# Reading the interface between a minibinder and a DUF695 protein

The starting design was a 71-residue minibinder that laid two helices against a DUF695 domain-containing protein from Pseudomonas.

Target sequence: MSKISIASAVPTNDLDIAKFLHQRFKMSLMGSQKKLSMGEKGFFYTCDLFGNDHVEREKDIRDIVSFFRNKKSPLLFLEIDDDQDWGDLDPENLSEFSISEDEMINTLDSSKGLYE

Starting binder sequence: SKVSPNMTRKELKKELVQLVLQAKFKIKIIKLRTKKYKETGSEKLKEKIKQNIESLKEILKDIEEAIKLLQ

Predicted starting complex, target first:
Amino acid sequence: MSKISIASAVPTNDLDIAKFLHQRFKMSLMGSQKKLSMGEKGFFYTCDLFGNDHVEREKDIRDIVSFFRNKKSPLLFLEIDDDQDWGDLDPENLSEFSISEDEMINTLDSSKGLYE
Amino acid sequence: SKVSPNMTRKELKKELVQLVLQAKFKIKIIKLRTKKYKETGSEKLKEKIKQNIESLKEILKDIEEAIKLLQ
Repeated sequence: MSKISIASAVPTNDLDIAKFLHQRFKMSLMGSQKKLSMGEKGFFYTCDLFGNDHVEREKDIRDIVSFFRNKKSPLLFLEIDDDQDWGDLDPENLSEFSISEDEMINTLDSSKGLYE
Repeated sequence: SKVSPNMTRKELKKELVQLVLQAKFKIKIIKLRTKKYKETGSEKLKEKIKQNIESLKEILKDIEEAIKLLQ
């Protein structure tokens, strides 16, 4: 089972992004700003992608991508197995495990027909 | 295991779809990480690829079991 975690690829203090996370995901505004300021280490969204709520989780990811694209703010996506913890990853090498935004979207798009 | 003989046919078919999606995703991840491993030589990435392959094997076993139960 794959967990997907999302962070801002670069540290940002963009208040519009923090408000988006606050409103869309019910994160505190201060907590959102902290995660965004941490860049790649500030994971603000994590999900099990292929559970019973896959359609909802796919929409979450697409909404995040759409908003950050509009702000021209780069994202980092990480994938791990659900029996692993992010604490087991070397923080200096997180980028080695990253999935690009385009790779993530292409993966979601290739899965679309199986739910229809 | 995500598959049980106690599941209805409707539940088995839904789980089979989810398992196929998981397998397709894991294959893409293995492919992407293998490419990055060839570029970097990272031993940590090599270990992650091994873990991803083992996870894929488990997913494929669950798919096989679901198909058996649907026959």

On the binder's first helix, Leu21 and Phe25 rested against target Phe50, while Lys26 and Arg33 reached an acidic target strand bearing Glu79 and Asp81. The second helix ran past target Gln84 and Phe97.

All structures and outcomes here came from computational prediction, not measurement. Each design altered the running best, and its changes were carried forward only if they improved predicted binding.

## The middle of the first helix

Phe25→Tyr with Leu32→Lys yielded a binder predicted to grip the target far less firmly than the starting design. Binder Phe25 had nestled among target Ile4, Phe50 and Thr107, and binder Leu32 had touched target Glu103. The variant could not be placed reliably. The added hydroxyl may have suited that partly nonpolar site poorly, but neither change was tested alone.

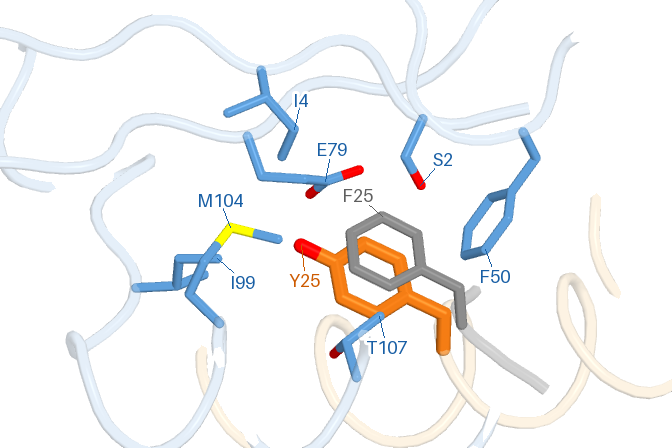
Phe25→Tyr, with the old side chain in gray, the new one in orange, and target residues including Ile4, Phe50 and Thr107 in blue. Only one of the repeated predictions is pictured each time, with dashes for its possible hydrogen bonds; the text counts only contacts that most of the models share.

## The second helix near target Phe97

When the binder carried Lys48→Asn, its predicted affinity rose, making this the running best. Asparagine gave up lysine's hydrogen bond to target Gln84 but stayed against target Phe97. A neutral side chain may have been easier to accommodate beside that ring.

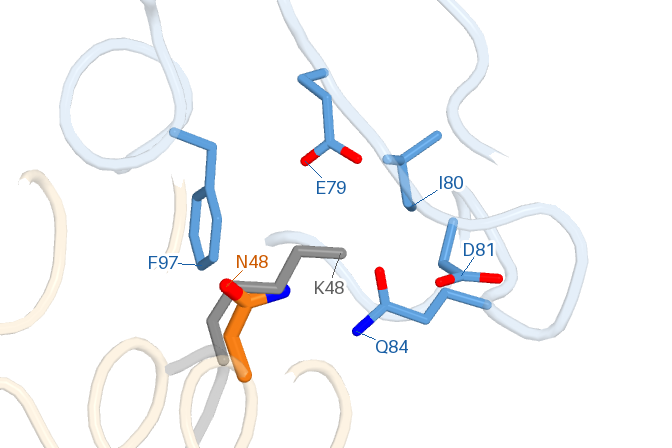
Lys48→Asn beside target Gln84 and Phe97.

Next came Asn48→Ile with Ser55→Thr, which improved computed binding, and both were kept. Binder Ile48 lay against target Glu96 and Phe97. Binder Thr55 preserved serine's hydrogen bond to target Asp81 and added packing against that residue and target Met1. Both offered more nonpolar surface, plausibly making a closer fit.

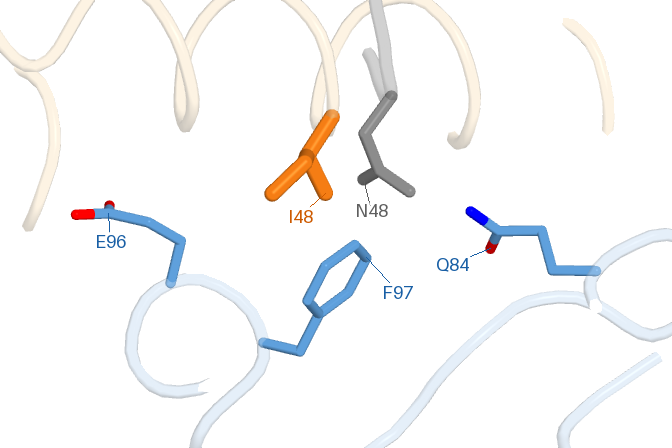
Asn48→Ile beside target Gln84, Glu96 and Phe97.

## The target's acidic strand and its surroundings

Lys26→Leu gave a binder expected to hold the target much less firmly than the running best. The lysine had formed salt bridges with target Glu79 and Asp81 and hydrogen bonds with target Ser2 and the Met1 backbone. Leucine could supply none of these, which probably explained why no dependable binding arrangement emerged.

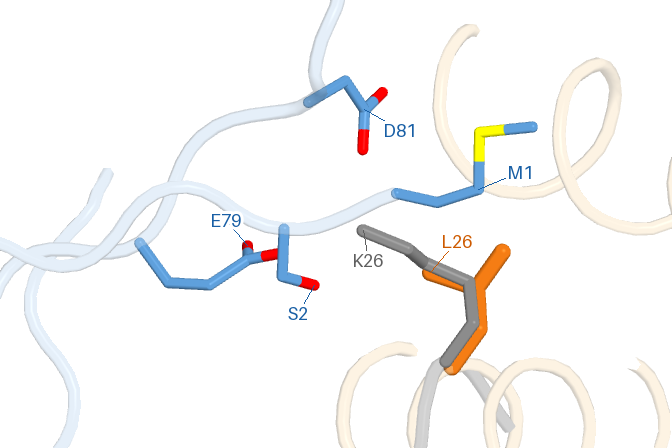
Lys26→Leu, overlaid on the earlier pose, with target Met1, Ser2, Glu79 and Asp81.

With Arg33→Tyr and Ile59→Phe, modelled affinity fell sharply. Binder Arg33 had paired with target Glu79 and hydrogen-bonded to the target backbone at Glu79 and Phe97, while binder Ile59 had touched target Met1. The new complex was uncertain. Losing arginine's network was a likely cost, though the bulkier phenylalanine may have contributed.

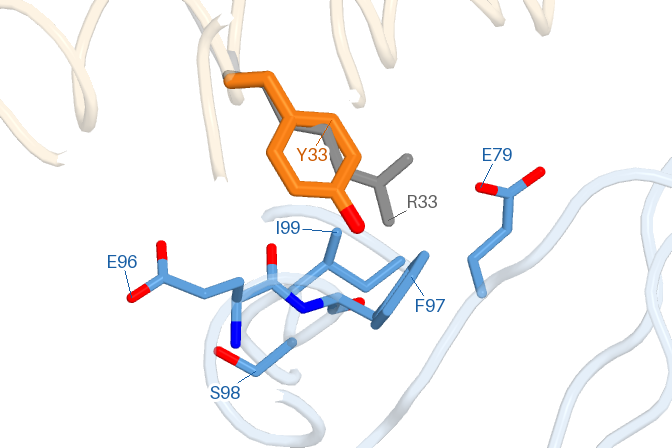
Arg33→Tyr, overlaid on the earlier pose, with target Glu79, Phe97 and Ile99.

Another design combined Phe25→His and Arg33→His, which greatly worsened predicted binding. No convincing placement was found. Histidine, more polar than phenylalanine, shorter than arginine and usually uncharged, presumably replaced neither the packing on target Phe50 nor the salt bridge to target Glu79 adequately.

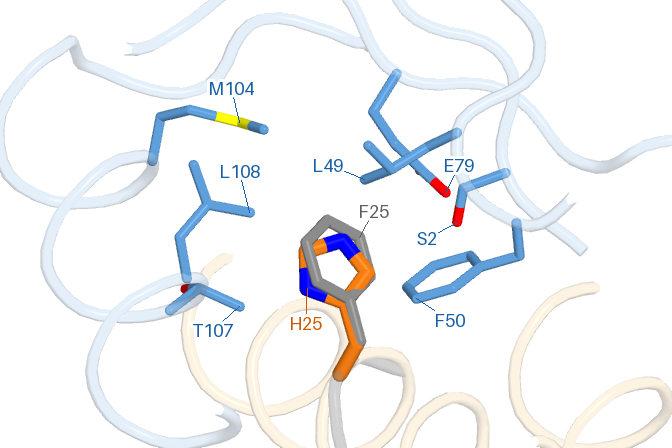
Phe25→His, overlaid on the earlier pose, with target Leu49, Phe50, Met104 and Thr107.

Val20→Ile with Phe25→His produced a far weaker computed grip. Binder residue 20 lost its contact with target Leu114. Binder His25 hydrogen-bonded to target Ser2 and Thr107 and still met target Phe50, but no longer packed against target Leu49 or Met104. The new polar bonds apparently did not repay the lost nonpolar contacts.

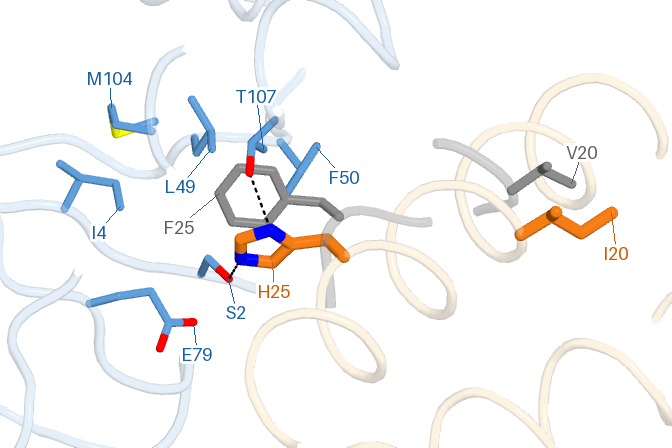
Phe25→His and Val20→Ile, with target Ser2, Leu49, Phe50, Met104 and Thr107.

When the binder carried Lys26→Asp and Thr55→Leu, its expected affinity dropped steeply, and its position became uncertain. Aspartate would have brought a negative charge toward target Glu79 and Asp81, while leucine lacked the hydroxyl that had bonded to target Asp81. Either could have hurt.

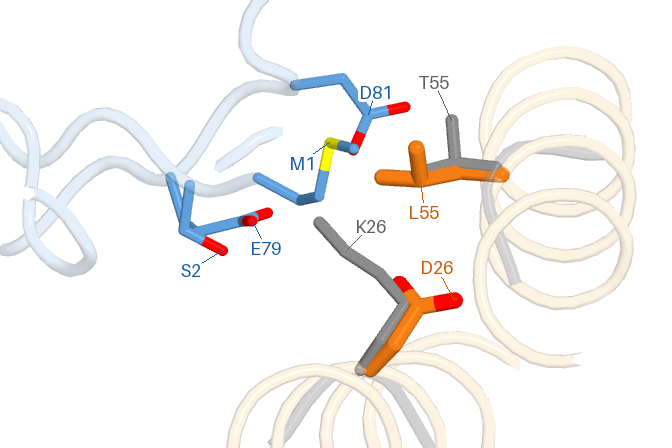
Lys26→Asp and Thr55→Leu, overlaid on the earlier pose, with target Met1, Ser2, Glu79 and Asp81.

## The flanks of the interface and the second helix

The pair Gln18→Leu and Glu58→Arg improved predicted binding, and both entered the running best. Binder Gln18 had only grazed target Phe50, whereas leucine settled against target His54. Binder Glu58 had lacked a stable partner, whereas arginine formed salt bridges with target Asp82 and Asp83. Added packing and complementary charge were both plausible benefits, but their shares could not be separated.

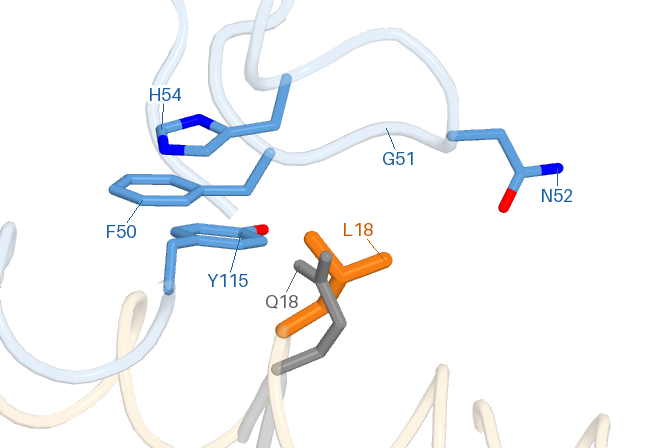
Gln18→Leu near target Phe50, Asn52 and His54.

Ile48→Lys with Thr55→Ser, restoring two starting residues, yielded a binder predicted to grip much less firmly. Lysine regained its hydrogen bond to target Gln84 but lost the packing on target Glu96. Serine merely brushed target Asp81, where threonine had bonded. The result again suggested that close fit mattered along this helix.

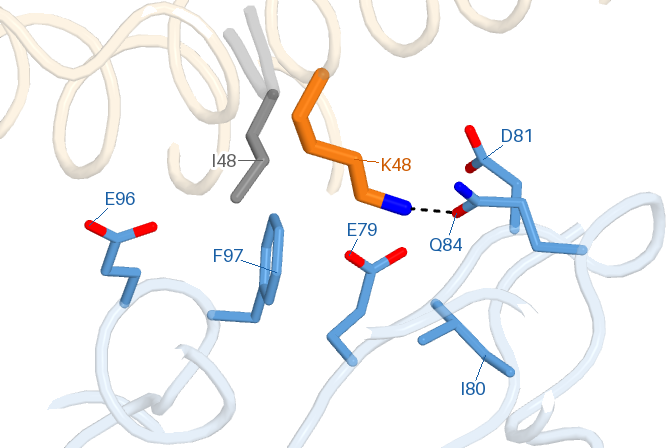
Ile48→Lys near target Gln84, Glu96 and Phe97.

With Gln51→Ser, computed affinity held roughly steady, so glutamine stayed. It had made only glancing contact with target Asp81 and Gln84, and serine added a hydrogen bond to that aspartate. Such a bond may gain little when it merely replaces one to water.

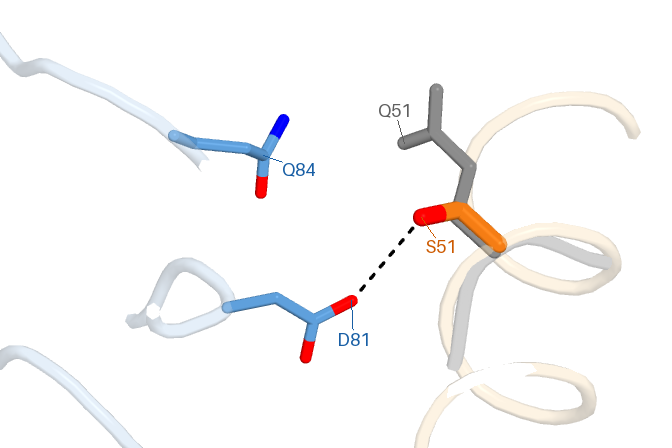
Gln51→Ser beside target Asp81 and Gln84.

Then came Lys14→Ser, which left modelled binding about the same and was not kept. On the first helix, the lysine had scarcely reached target Asn52, and serine found no lasting partner, so there was apparently little to lose.

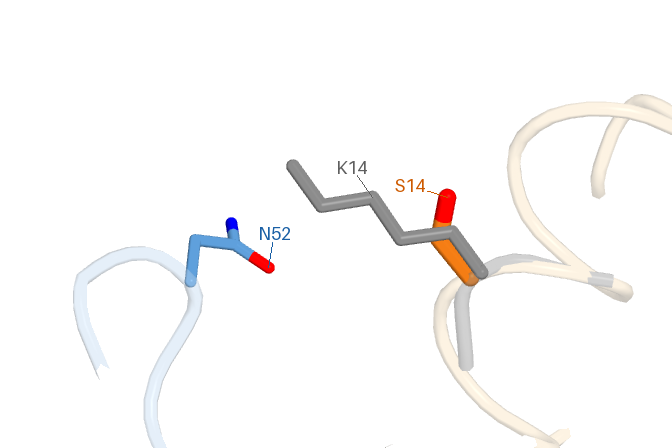
Lys14→Ser near target Asn52.

Leu45→Phe with Thr55→Ser gave a much looser predicted grip. Phenylalanine made fuller contact with target Glu96, but serine again lost threonine's hold on target Asp81. Binder Ser42 also lost its bond to target Glu96, and binder Arg58 its bridge to target Asp82. Threonine's methyl group may have helped position its hydroxyl, although residue 55 was never changed alone.

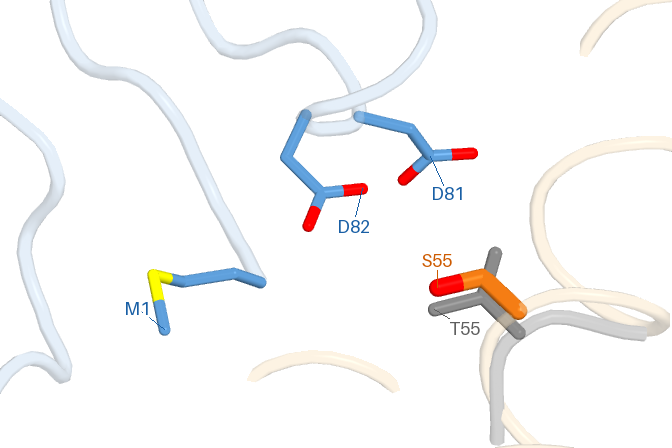
Thr55→Ser beside target Met1, Asp81 and Asp82.

When the binder carried Asn52→His and Arg58→Met, its predicted affinity fell a long way. Histidine retained asparagine's hydrogen bond to target Asp81, but methionine made no lasting contact in place of the bridges to target Asp82 and Asp83. Lost charge pairing seemed the simplest explanation, though binder Lys26 also lost its bond to target Ser2.

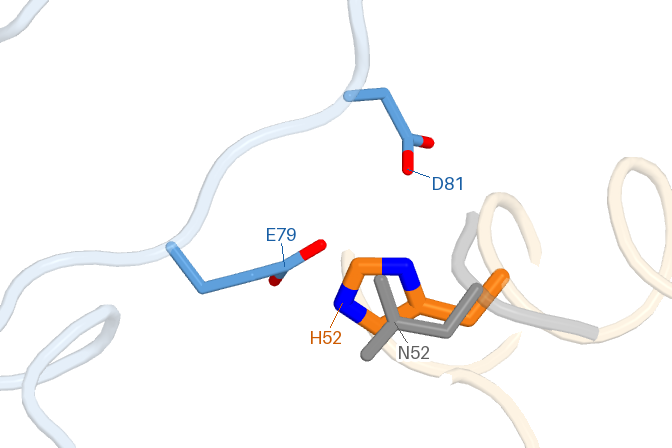
Binder Asn52→His beside target Glu79 and Asp81.

## Across the face of both helices

A further design joined Leu21→Glu and Lys36→Arg, which left computed binding essentially unchanged, and neither was retained. Binder residue 21 traded packing on target Phe50, Ser111, Leu114 and Tyr115 for a hydrogen bond to target His54. Binder Arg36 gained a salt bridge to target Glu103 and a bond to the backbone of target Ser98. A loss and a gain may have cancelled.

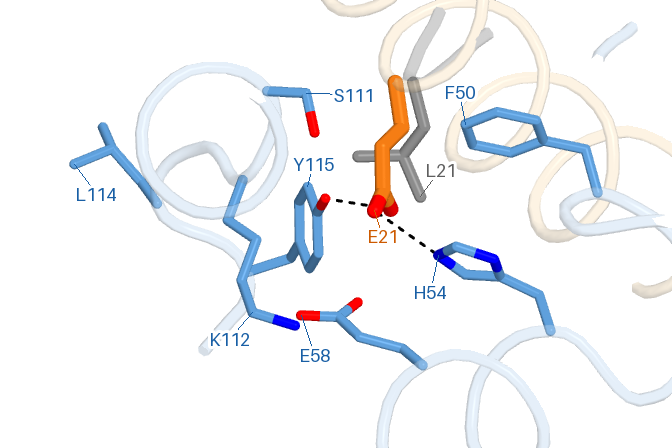
Leu21→Glu among target Phe50, His54, Leu114 and Tyr115.

Ile48→Lys with Gln51→Tyr yielded a binder expected to hold on far less firmly. Tyrosine lay against target Asp81 and Asp83 and hydrogen-bonded to the latter, while lysine again exchanged packing on target Glu96 for a bond to target Gln84. This fitted the earlier signs that lysine suited position 48 poorly, without clearing the tyrosine.

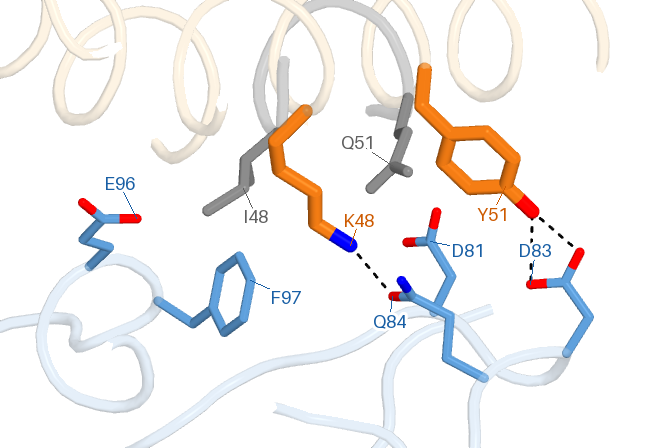
Ile48→Lys and Gln51→Tyr, with target Asp81, Asp83, Gln84, Glu96 and Phe97.

With Leu18→Lys and Asn52→Asp, the binder's modelled affinity declined sharply. Residue 18 swapped packing on target His54 for a hydrogen bond to the target's own Asn52. Binder Asp52 lost the bond to target Asp81 and placed a negative charge near both it and target Glu79, where repulsion was likely.

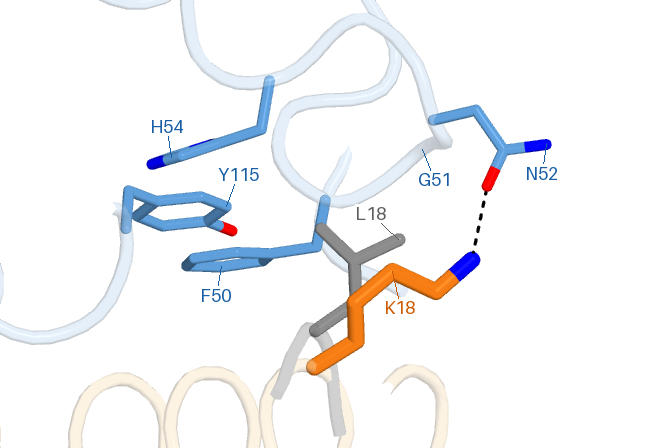
Leu18→Lys near target Phe50, Asn52 and His54.

The single change Arg33→Phe worsened predicted binding. The ring rested on target Phe97 and Ile99 but could not reproduce arginine's backbone hydrogen bonds or its salt bridge to target Glu79. Binder Asn52 and Arg58 also lost links to target Asp81 and Asp82, respectively. Packing alone appeared insufficient here.

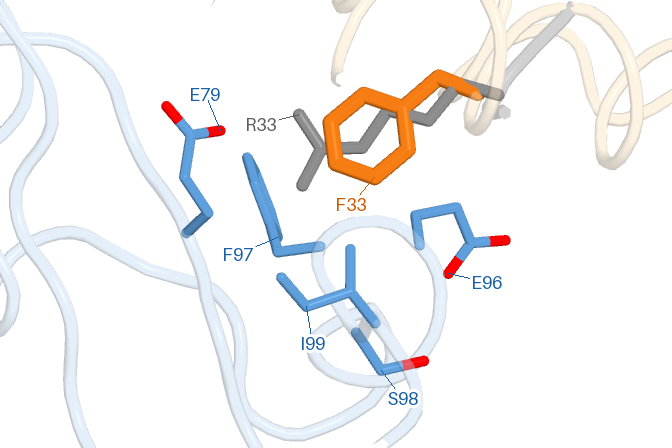
Arg33→Phe beside target Glu79, Phe97 and Ile99.

## The whole interface

The best design overall carried Gln18→Leu, Lys48→Ile, Ser55→Thr and Glu58→Arg. It was predicted to bind far better than the start, with a confidently modelled interface.

Final binder sequence: SKVSPNMTRKELKKELVLLVLQAKFKIKIIKLRTKKYKETGSEKLKEIIKQNIETLKRILKDIEEAIKLLQ

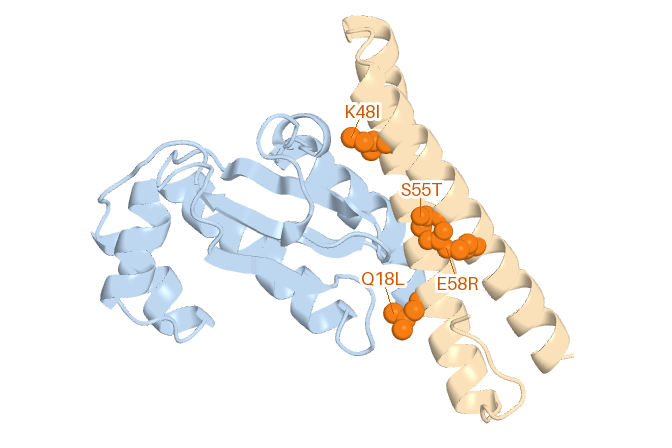
The final complex, with the target in pale blue, the binder in pale orange, and side chains that differ from the start as orange spheres.

The predictions favored a binder that met the target's acidic stretch, from Glu79 to Asp83, with positive charges and hydrogen-bond donors: Lys26, Arg33 and Arg58, supported by Asn52 and Thr55. They also favored nonpolar packing, with binder Phe25 against target Leu49, Phe50 and Met104, binder Ile48 against target Phe97, and binder Leu18 against target His54. Several of these preferences rested on paired changes.

Binder positions 14 and 51 tolerated serine. The predictions argued against removing the key positive charges, placing acids at binder positions 26 or 52, using a more polar ring at 25, or returning to lysine at 48 or serine at 55. An extra hydrogen bond was seldom enough to justify giving up established packing.